Engineer: The target is acyl carrier protein, which carries growing acyl chains during fatty acid synthesis. The binder is a nanobody, numbered sequentially along its chain.

Target sequence: MIFEKVRKVIAEHLGINEAEVQLDSKFQEDLGVDSLDIFEIAMELEEEFDLEISNEDLEGIKTIGNLVDYISSKVE

Starting nanobody: EVQLVESGGGLVQPGGSLRLSCAASGFTLDGTSNAWYRQAPGKGRELVAGIFSDGGAVYADSVKGRFTISRDNAKNTLYLQMNSLRPEDTAVYYCAAKLTDGGGRYRFLHWGQGTLVTVSS

This is the structural model for those sequences.
């Protein structure tokens, strides 16, 4: 499932437990993710899902659920 | 044959400038994210600057305002312009790019051999 793969990538990148990554988790406020983290996570997700992620597309993505929705739209 | 070849490193005094180049062959840099990483002696690799497929750039706080990442698609080359260099910028600099083999879904972040930048009086 897309969420489970996304959760794993983010948790491994941040060095946290997968359980801390929820659909309603906010990247900045809840997970402490900065723009460098976002870039590296995006590169890993591009590899995992064989897709292209642009900076413009990431505008407005604030939560894990937003990211999962975005990826779902690209792979489906 | 797929290659990333970094160049432009060298010895420079504090406050100086260098421009690093990363020439890609065997695949196209355009269409994916590319990055410059560096590794100082005894340290792990760290992301210095990244550029998204649409040209949006991100920078480490330690280099913001001093370094500029760019990509020349016609030359299939990634650049890092480094200004106001400090001794702390001394490291081997690596470019990183996605590798696609043209037929498979396998993708691999590929690294060059690196180019040494030494900032010292």
């Amino acid at each position: 499932m897309i969420f489970e793969k996304v959760r794993k990538v983010i948790a491994e990148h941040l060095g946290i437990n997968e359980a801390e990554v929820q659909l309603d988790s906010k990247f900045q406020e809840d997970l402490g993710v900065d723009s460098l983290d976002i870039f590296e996570i995006a590169m890993e997700l591009e590899e995992e899902f064989d897709l292209e992620i642009s900076n413009e597309d990431l505008e407005g993505i604030k939560t894990i659920g937003n990211l999962v929705d975005y990826i779902s739209s690209k792979v489906e | 044959e797929v290659q990333l070849v970094e160049s432009g490193g060298g010895l420079v005094q504090p406050g100086g400038s260098l421009r690093l180049s990363c020439a890609a062959s065997g695949f196209t840099l355009d269409g994916t994210s590319n990055a410059w990483y560096r590794q100082a002696p005894g340290k792990g690799r760290e992301l210095v600057a990244g550029i998204f497929s649409d040209g949006g750039a991100v920078y480490a706080d330690s280099v913001k305002g001093r370094f500029t990442i760019s990509r020349d698609n016609a030359k299939n080359t990634l650049y890092l312009q480094m200004n106001s260099l400090r001794p702390e910028d001394t490291a081997v600099y690596y470019c990183a790019a996605k590798l696609t083999d043209g037929g498979g879904r396998y993708r691999f972040l590929h690294w060059g051999q690196g180019t040494l930048v030494t900032v010292s009086s």

What does the site look like?

Analyst: It is largely helical, with the target's hydrophobic Leu36, Phe39 and Met43 lying among acidic residues such as Glu40, Glu46 and Asp50. The nanobody meets it with all three binding loops, CDR1 to CDR3, and with framework residues Tyr37 and Leu47. All structures and binding effects here are computed, and none has been tested experimentally.

Engineer: Taking the starting nanobody as the working design, what's the binding verdict on A35I/D54H/G56Y?

Analyst: Unfavorable: much weaker predicted binding. Beforehand, binder Ala35 rests against target Phe39, binder Asp54 hydrogen-bonds to the backbone of target Asn55 and Glu56, and binder Gly56 grazes that asparagine. The mutant cannot be placed reliably. Added bulk may crowd the interface, but no single mutation can be blamed.

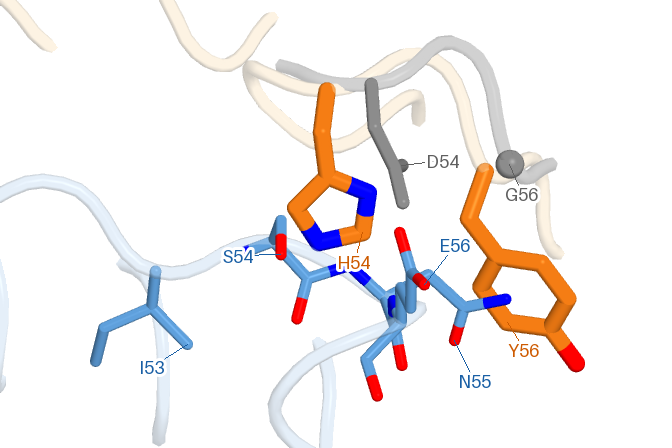
D54H and G56Y overlaid on the earlier pose near target Ser54, Asn55 and Glu56, with old side chains gray, new ones orange and target residues blue. Throughout, dashed lines are the polar contacts of just the one model drawn; the text follows the consensus of the predictions, so the two can differ.

Engineer: Is R105G expected to be affinity-enhancing or affinity-reducing?

Analyst: Expected to be neither, so it is not kept. Arg105 in CDR3 lies against target Asp50, which glycine hardly reaches. Despite the opposite charges, that contact seems to contribute little.

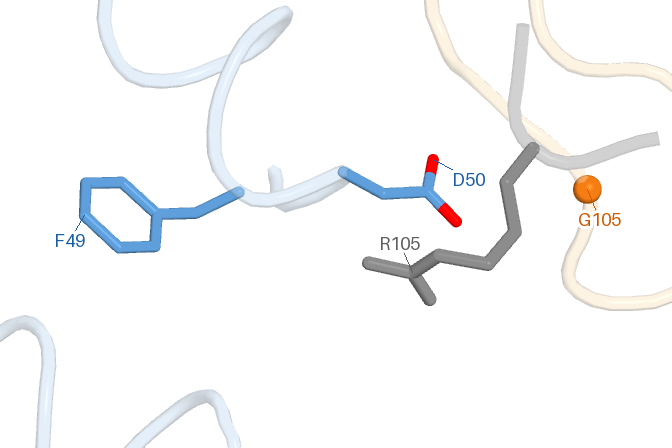
R105G beside target Phe49 and Asp50.

Engineer: Does G50R reduce the binder's affinity for the target?

Analyst: Yes, it sharply reduces predicted affinity. Gly50 in CDR2 just brushes target Phe39, and with arginine no dependable binding arrangement emerges. A positive charge might suit an acidic target, but there is probably no room here for a long side chain.

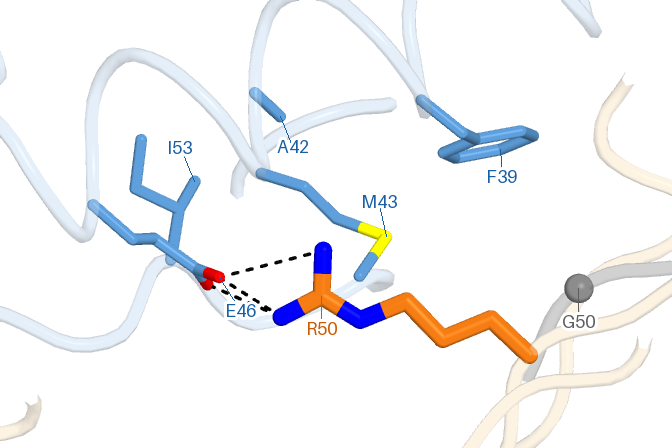
G50R with target Phe39, Met43 and Glu46.

Engineer: Would S33T be a step backward for this binder?

Analyst: No, the prediction is more like standing still. Ser33 in CDR1 contacts target Phe39, and threonine, with its extra methyl group, also reaches target Met43. Meanwhile binder Tyr37 loses its hydrogen bond to target Glu40, perhaps offsetting the gain. The working design keeps serine.

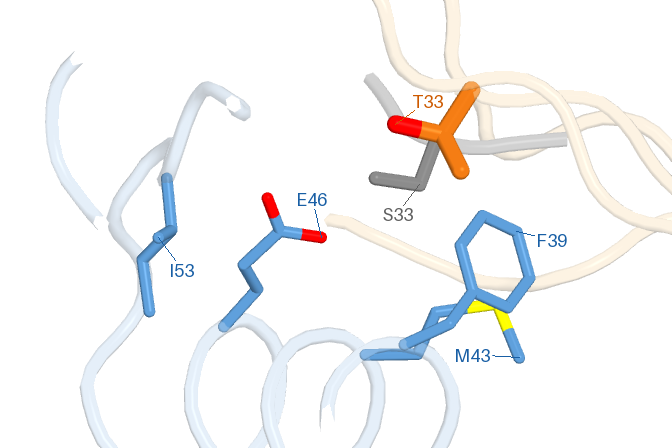
S33T near target Phe39, Met43 and Glu46.

Engineer: What's the binding verdict on Y59L?

Analyst: Indifferent: no real change is predicted, and tyrosine stays. Either side chain at this CDR2 position only skims target Leu36. Binder Phe52 loses contact with target Ser54, at no evident cost.

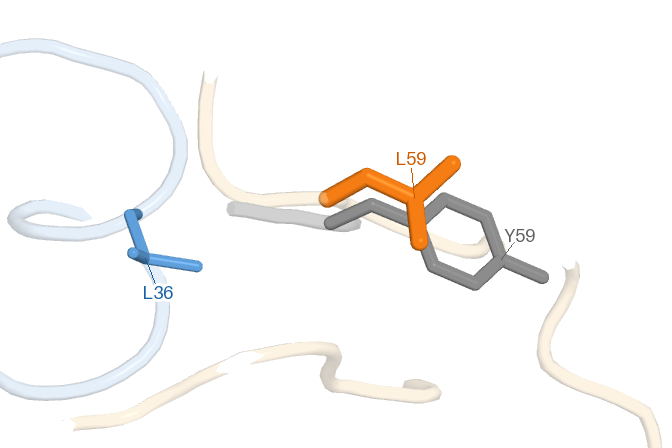
Y59L beside target Leu36.

Engineer: Is N34Y/F52W expected to enhance affinity or reduce it?

Analyst: Expected to do neither, so the pair is set aside. Phe52 in CDR2 sits against target Phe39, Ser54, Asn55 and Leu58, and the larger tryptophan adds target Ile38 and Ala42. However, binder Ser53 and Asp54 lose contacts, including the hydrogen bond to the target's Asn55 backbone, so the bigger ring may gain at its neighbors' expense. Binder position 34 stays at the fringe of target Phe39.

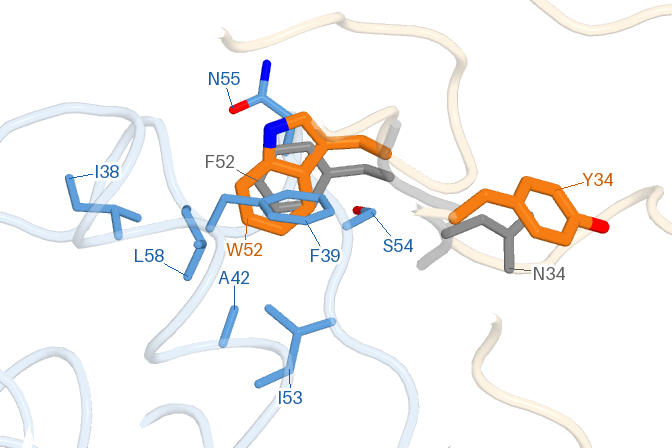
F52W and N34Y with target Ile38, Phe39, Ala42 and Leu58.

Engineer: Does F52Y/K98V/Y106R reduce affinity for the target?

Analyst: No, it raises predicted affinity, and this mutant becomes the working design. Binder Tyr52 keeps the phenylalanine's contacts. In CDR3, Val98 gives up lysine's salt bridge to target Glu46 and hydrogen bond to the target's Met43 backbone, and packs against that methionine instead. Binder Arg106 reaches target Asp50, where tyrosine had no lasting contact.

Elsewhere, binder Ser33 gains a hydrogen bond to target Glu46, binder Tyr37 meets target Met43, and the backbone of binder Arg107 bonds to target Asp50. A nonpolar group by methionine and a positive one by aspartate make chemical sense, though the credit cannot be divided among the mutations.

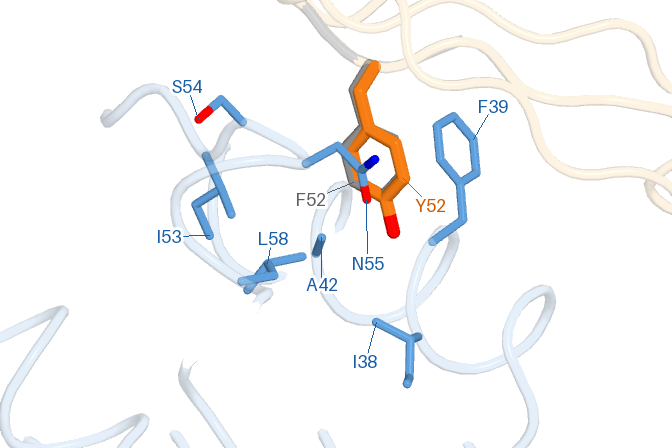
F52Y among target Phe39, Ser54, Asn55 and Leu58.

Engineer: Would N34M/R105G be a step backward from there?

Analyst: No, modeled binding holds level, and neither mutation is adopted. Binder position 34 still only grazes target Phe39, while Gly105 drops a faint contact with target Asp50. Binder Val98 picks up target Glu47, but binder Tyr37 leaves target Met43, and binder Arg107 loses its hydrogen bond to the target's Asp50 backbone.

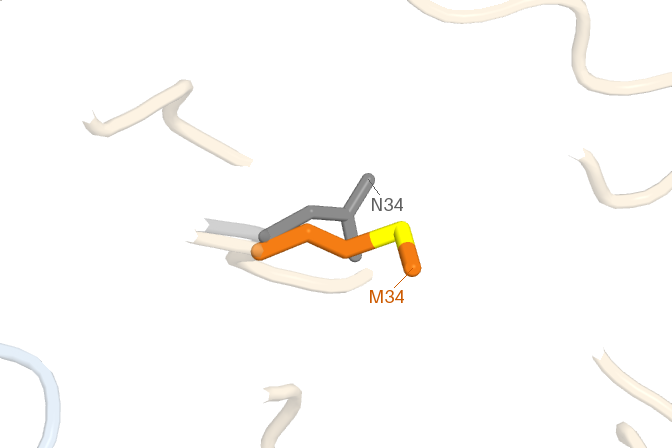
N34M, with no target residue close enough to draw.

Engineer: What's the verdict on Y52H/D54R/R107K?

Analyst: Unfavorable: far weaker binding is predicted. The mutations alter the binder's ring against target Phe39, its aspartate bonded to the target's Asn55 and Glu56 backbone, and its arginine paired with target Asp50. D54R might seem to relieve repulsion from target Glu56, but it also puts those backbone bonds at risk. With no trustworthy pose for the mutant, the cause stays open.

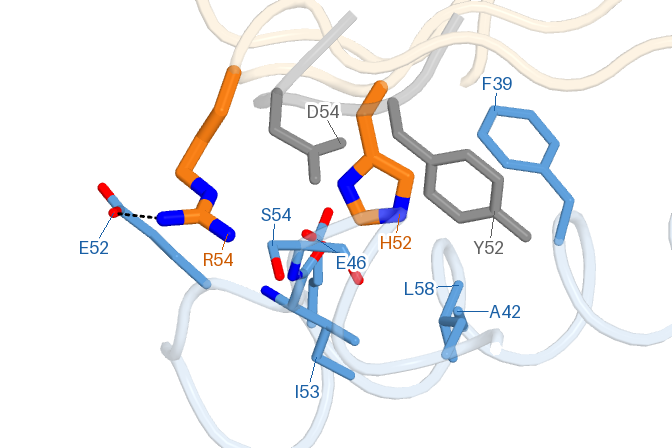
Y52H and D54R near target Phe39, Glu52 and Ser54.

Engineer: On the current working design, is S33T expected to be enhancing or reducing?

Analyst: Expected to be neither, so serine stays. Binder Thr33 keeps the contact with target Phe39 and the hydrogen bond to Glu46, and adds Met43. That gain may be canceled by binder Arg107 losing its salt bridge to target Asp50 and its bond to that residue's backbone.

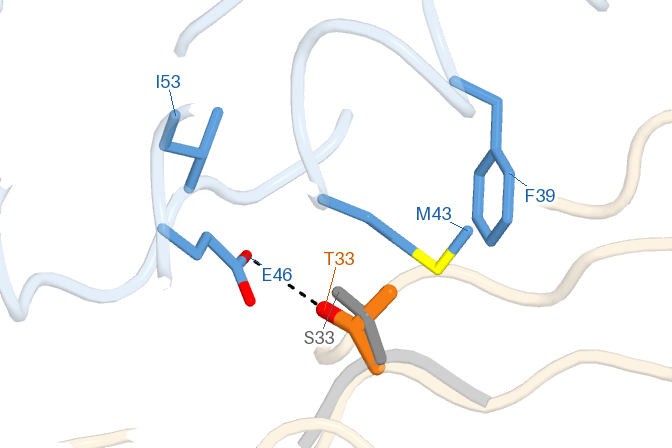
S33T with target Phe39, Met43 and Glu46.

Engineer: Does T100Y reduce the binder's affinity?

Analyst: Yes, predicted affinity falls. Thr100 in CDR3 has no consistent target contact, and tyrosine only brushes target Asp50. Binder Leu109 gains contact with target Met43, but binder Arg107 loses its salt bridge to target Asp50 and its bond to that backbone. The ring may disturb the loop, although the previous mutant tolerates the same losses, so they are not a full explanation.

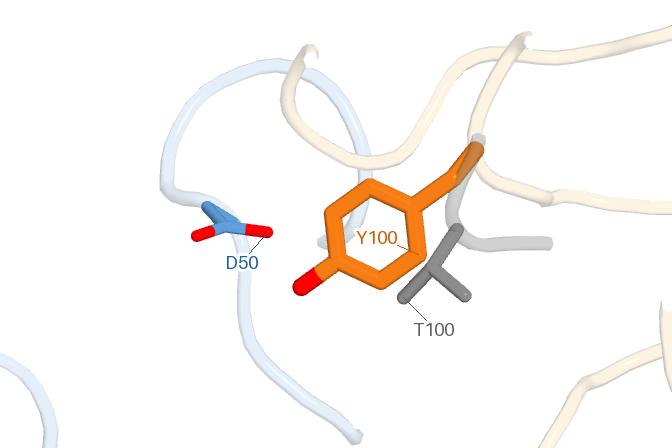
T100Y beside target Asp50.

Engineer: Would G50S/Y52G/R105N be a step backward?

Analyst: Yes, predicted binding worsens greatly, and no convincing complex forms. Glycine removes the binder's Tyr52 ring from target Phe39 and Leu58, while serine adds a side chain at binder position 50, close to that same phenylalanine. These are likelier causes than R105N, since glycine is tolerated at 105, but neither is isolated here.

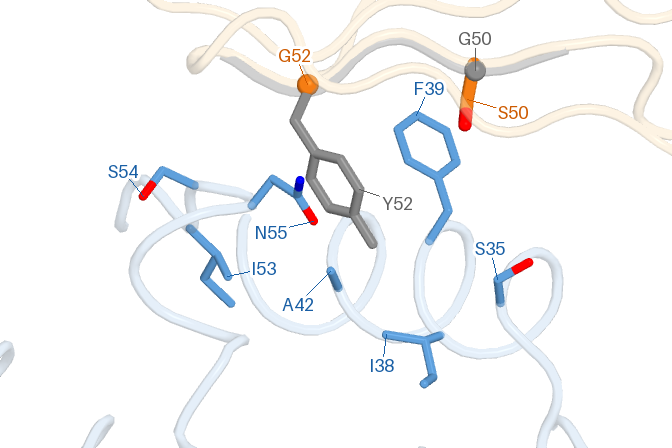
Y52G and G50S overlaid on the earlier pose, near target Ile38, Phe39 and Asn55.

Engineer: What's the binding verdict on S33L?

Analyst: Unfavorable: weaker computed binding. Binder Leu33 touches more of the target, spanning Phe39, Ala42, Met43 and Glu46, but cannot make serine's hydrogen bond to that glutamate. Binder Arg106 and Arg107 also lose contacts with target Asp50, although Arg107 gains a salt bridge to target Glu46. A small hydroxyl-bearing side chain seems to suit this spot better than hydrophobic bulk.

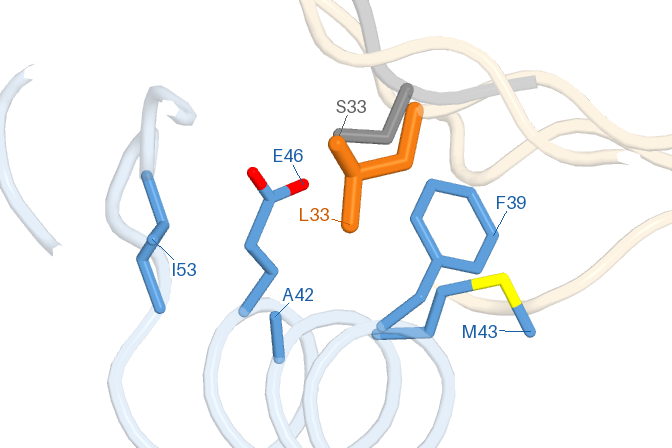
S33L among target Phe39, Ala42, Met43 and Glu46.

Engineer: Is S33A/Y52F/V98K expected to be affinity-enhancing or affinity-reducing?

Analyst: Expected to be reducing. Binder Ala33 touches target Phe39 and Met43 but has no hydroxyl for Glu46. Binder Phe52 keeps the ring contacts, and Lys98 again bonds to the target's Met43 backbone, without recovering its salt bridge. Binder Tyr37 loses its bond to target Glu40 and its contact with Met43, and binder Arg106 leaves target Asp50. This fits a useful hydroxyl at position 33, though the two reversions may matter as much.

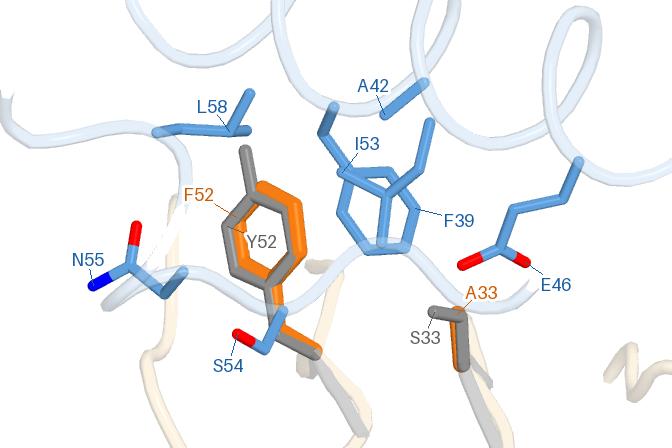
Y52F and S33A with target Phe39, Glu46 and Leu58.

Engineer: Does N34M/G102Y reduce affinity?

Analyst: No, it leaves predicted affinity about as it is, and the working design stands. Binder Met34 scarcely meets target Phe39, like the asparagine before it, and CDR3 position 102 has no stable target contact with either residue. Binder Tyr37 loses target Met43 and binder Arg107 loosens its hold on target Asp50, without a clear penalty.

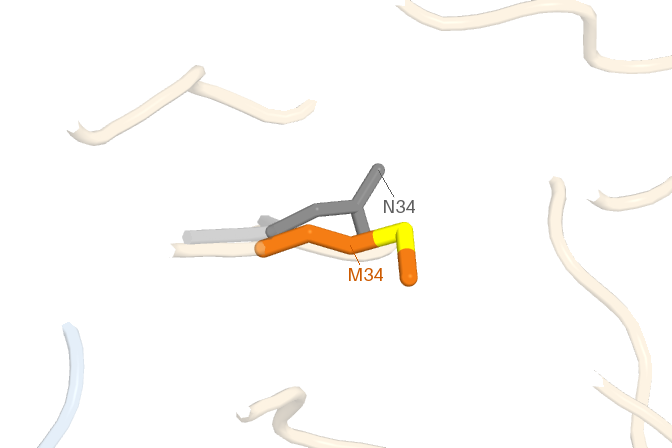
N34M, with no target residue within drawing range.

Engineer: Would L99A/F108R be a step backward for this binder?

Analyst: No, it is a predicted step forward, and both CDR3 mutations join the working design. The contacts do not explain it: before and after, binder position 99 makes no steady contact and position 108 only skims target Glu47. Arginine may be drawn to the acidic surface from a distance, or the pair may help the loop settle, but both ideas are inferences.

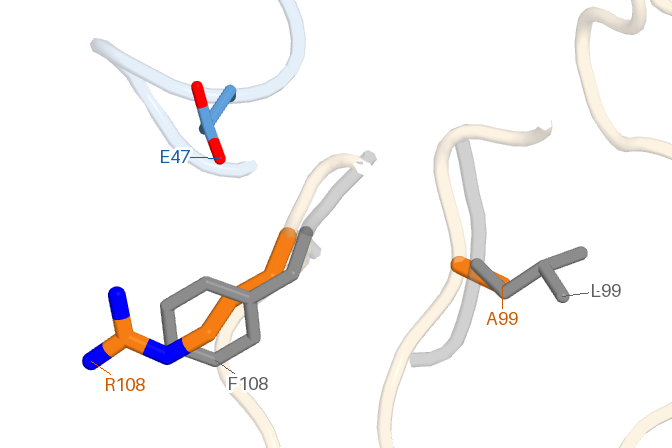
F108R and L99A with target Glu47.

Engineer: What's the binding verdict on S33T in this background?

Analyst: Favorable: stronger predicted binding, so it is kept. Binder Ser33 already touches target Phe39 and Met43 and hydrogen-bonds to Glu46. Threonine does the same, while binder Ala35 loses contact with target Met43. The methyl group may fill the space more snugly, but this mutation is neutral in both earlier backgrounds, so its benefit appears to depend on context in a way the contacts do not reveal.

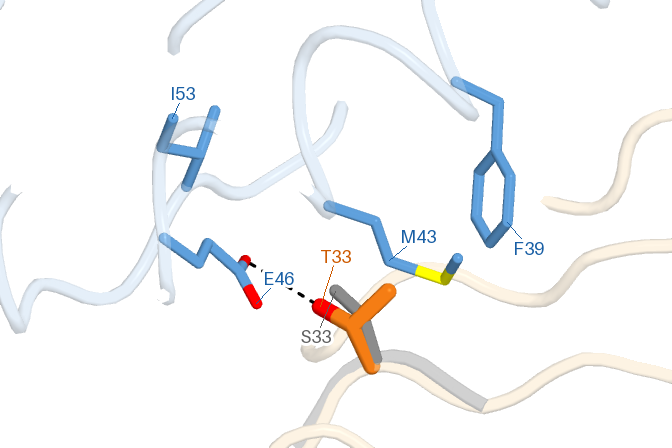
S33T beside target Phe39, Met43, Glu46 and Ile53.

Engineer: Which design comes out best overall?

Analyst: The one carrying S33T/F52Y/K98V/L99A/Y106R/F108R. It is predicted to bind far better than the starting nanobody, and its interface is modeled with confidence.

Final sequence: EVQLVESGGGLVQPGGSLRLSCAASGFTLDGTTNAWYRQAPGKGRELVAGIYSDGGAVYADSVKGRFTISRDNAKNTLYLQMNSLRPEDTAVYYCAAVATDGGGRRRRLHWGQGTLVTVSS

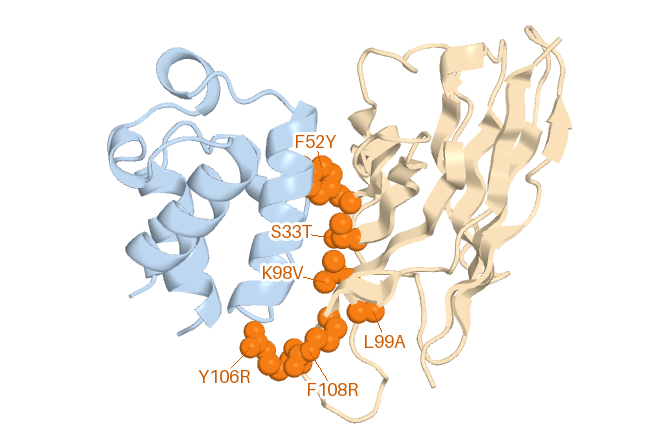
The whole final complex, with the target pale blue, the binder pale orange and side chains that differ from the start as orange spheres.

Engineer: So what does this target want from a binder?

Analyst: The predictions favor close packing around target Phe39 and Met43. The binder supplies an aromatic ring at position 52, small residues at Ala35 and Gly50, and further packing from Tyr37, Leu47, Val58 and Val98. At binder position 33 they favor a small side chain whose hydroxyl reaches target Glu46, with threonine ahead of serine only in the final background.

Around that patch, the favored design offers polar partners. Binder Tyr37 bonds to target Glu40, binder Ser53 to target Glu52, and binder Asp54 to the backbone of target Asn55 and Glu56. CDR3 presents arginines to the acidic edge, with Arg106 and Arg107 against target Asp50, although their individual contributions are not isolated. Binder positions 34, 59, 102 and 105 appear tolerant of the changes tried.

The predictions argue against arginine at binder position 50, leucine at 33 and tyrosine at 100. Less certainly, because the mutations come in groups, they also disfavor glycine or histidine at 52 and replacing Asp54. More contacts alone do not ensure better predicted binding, especially when they come at the cost of existing hydrogen bonds.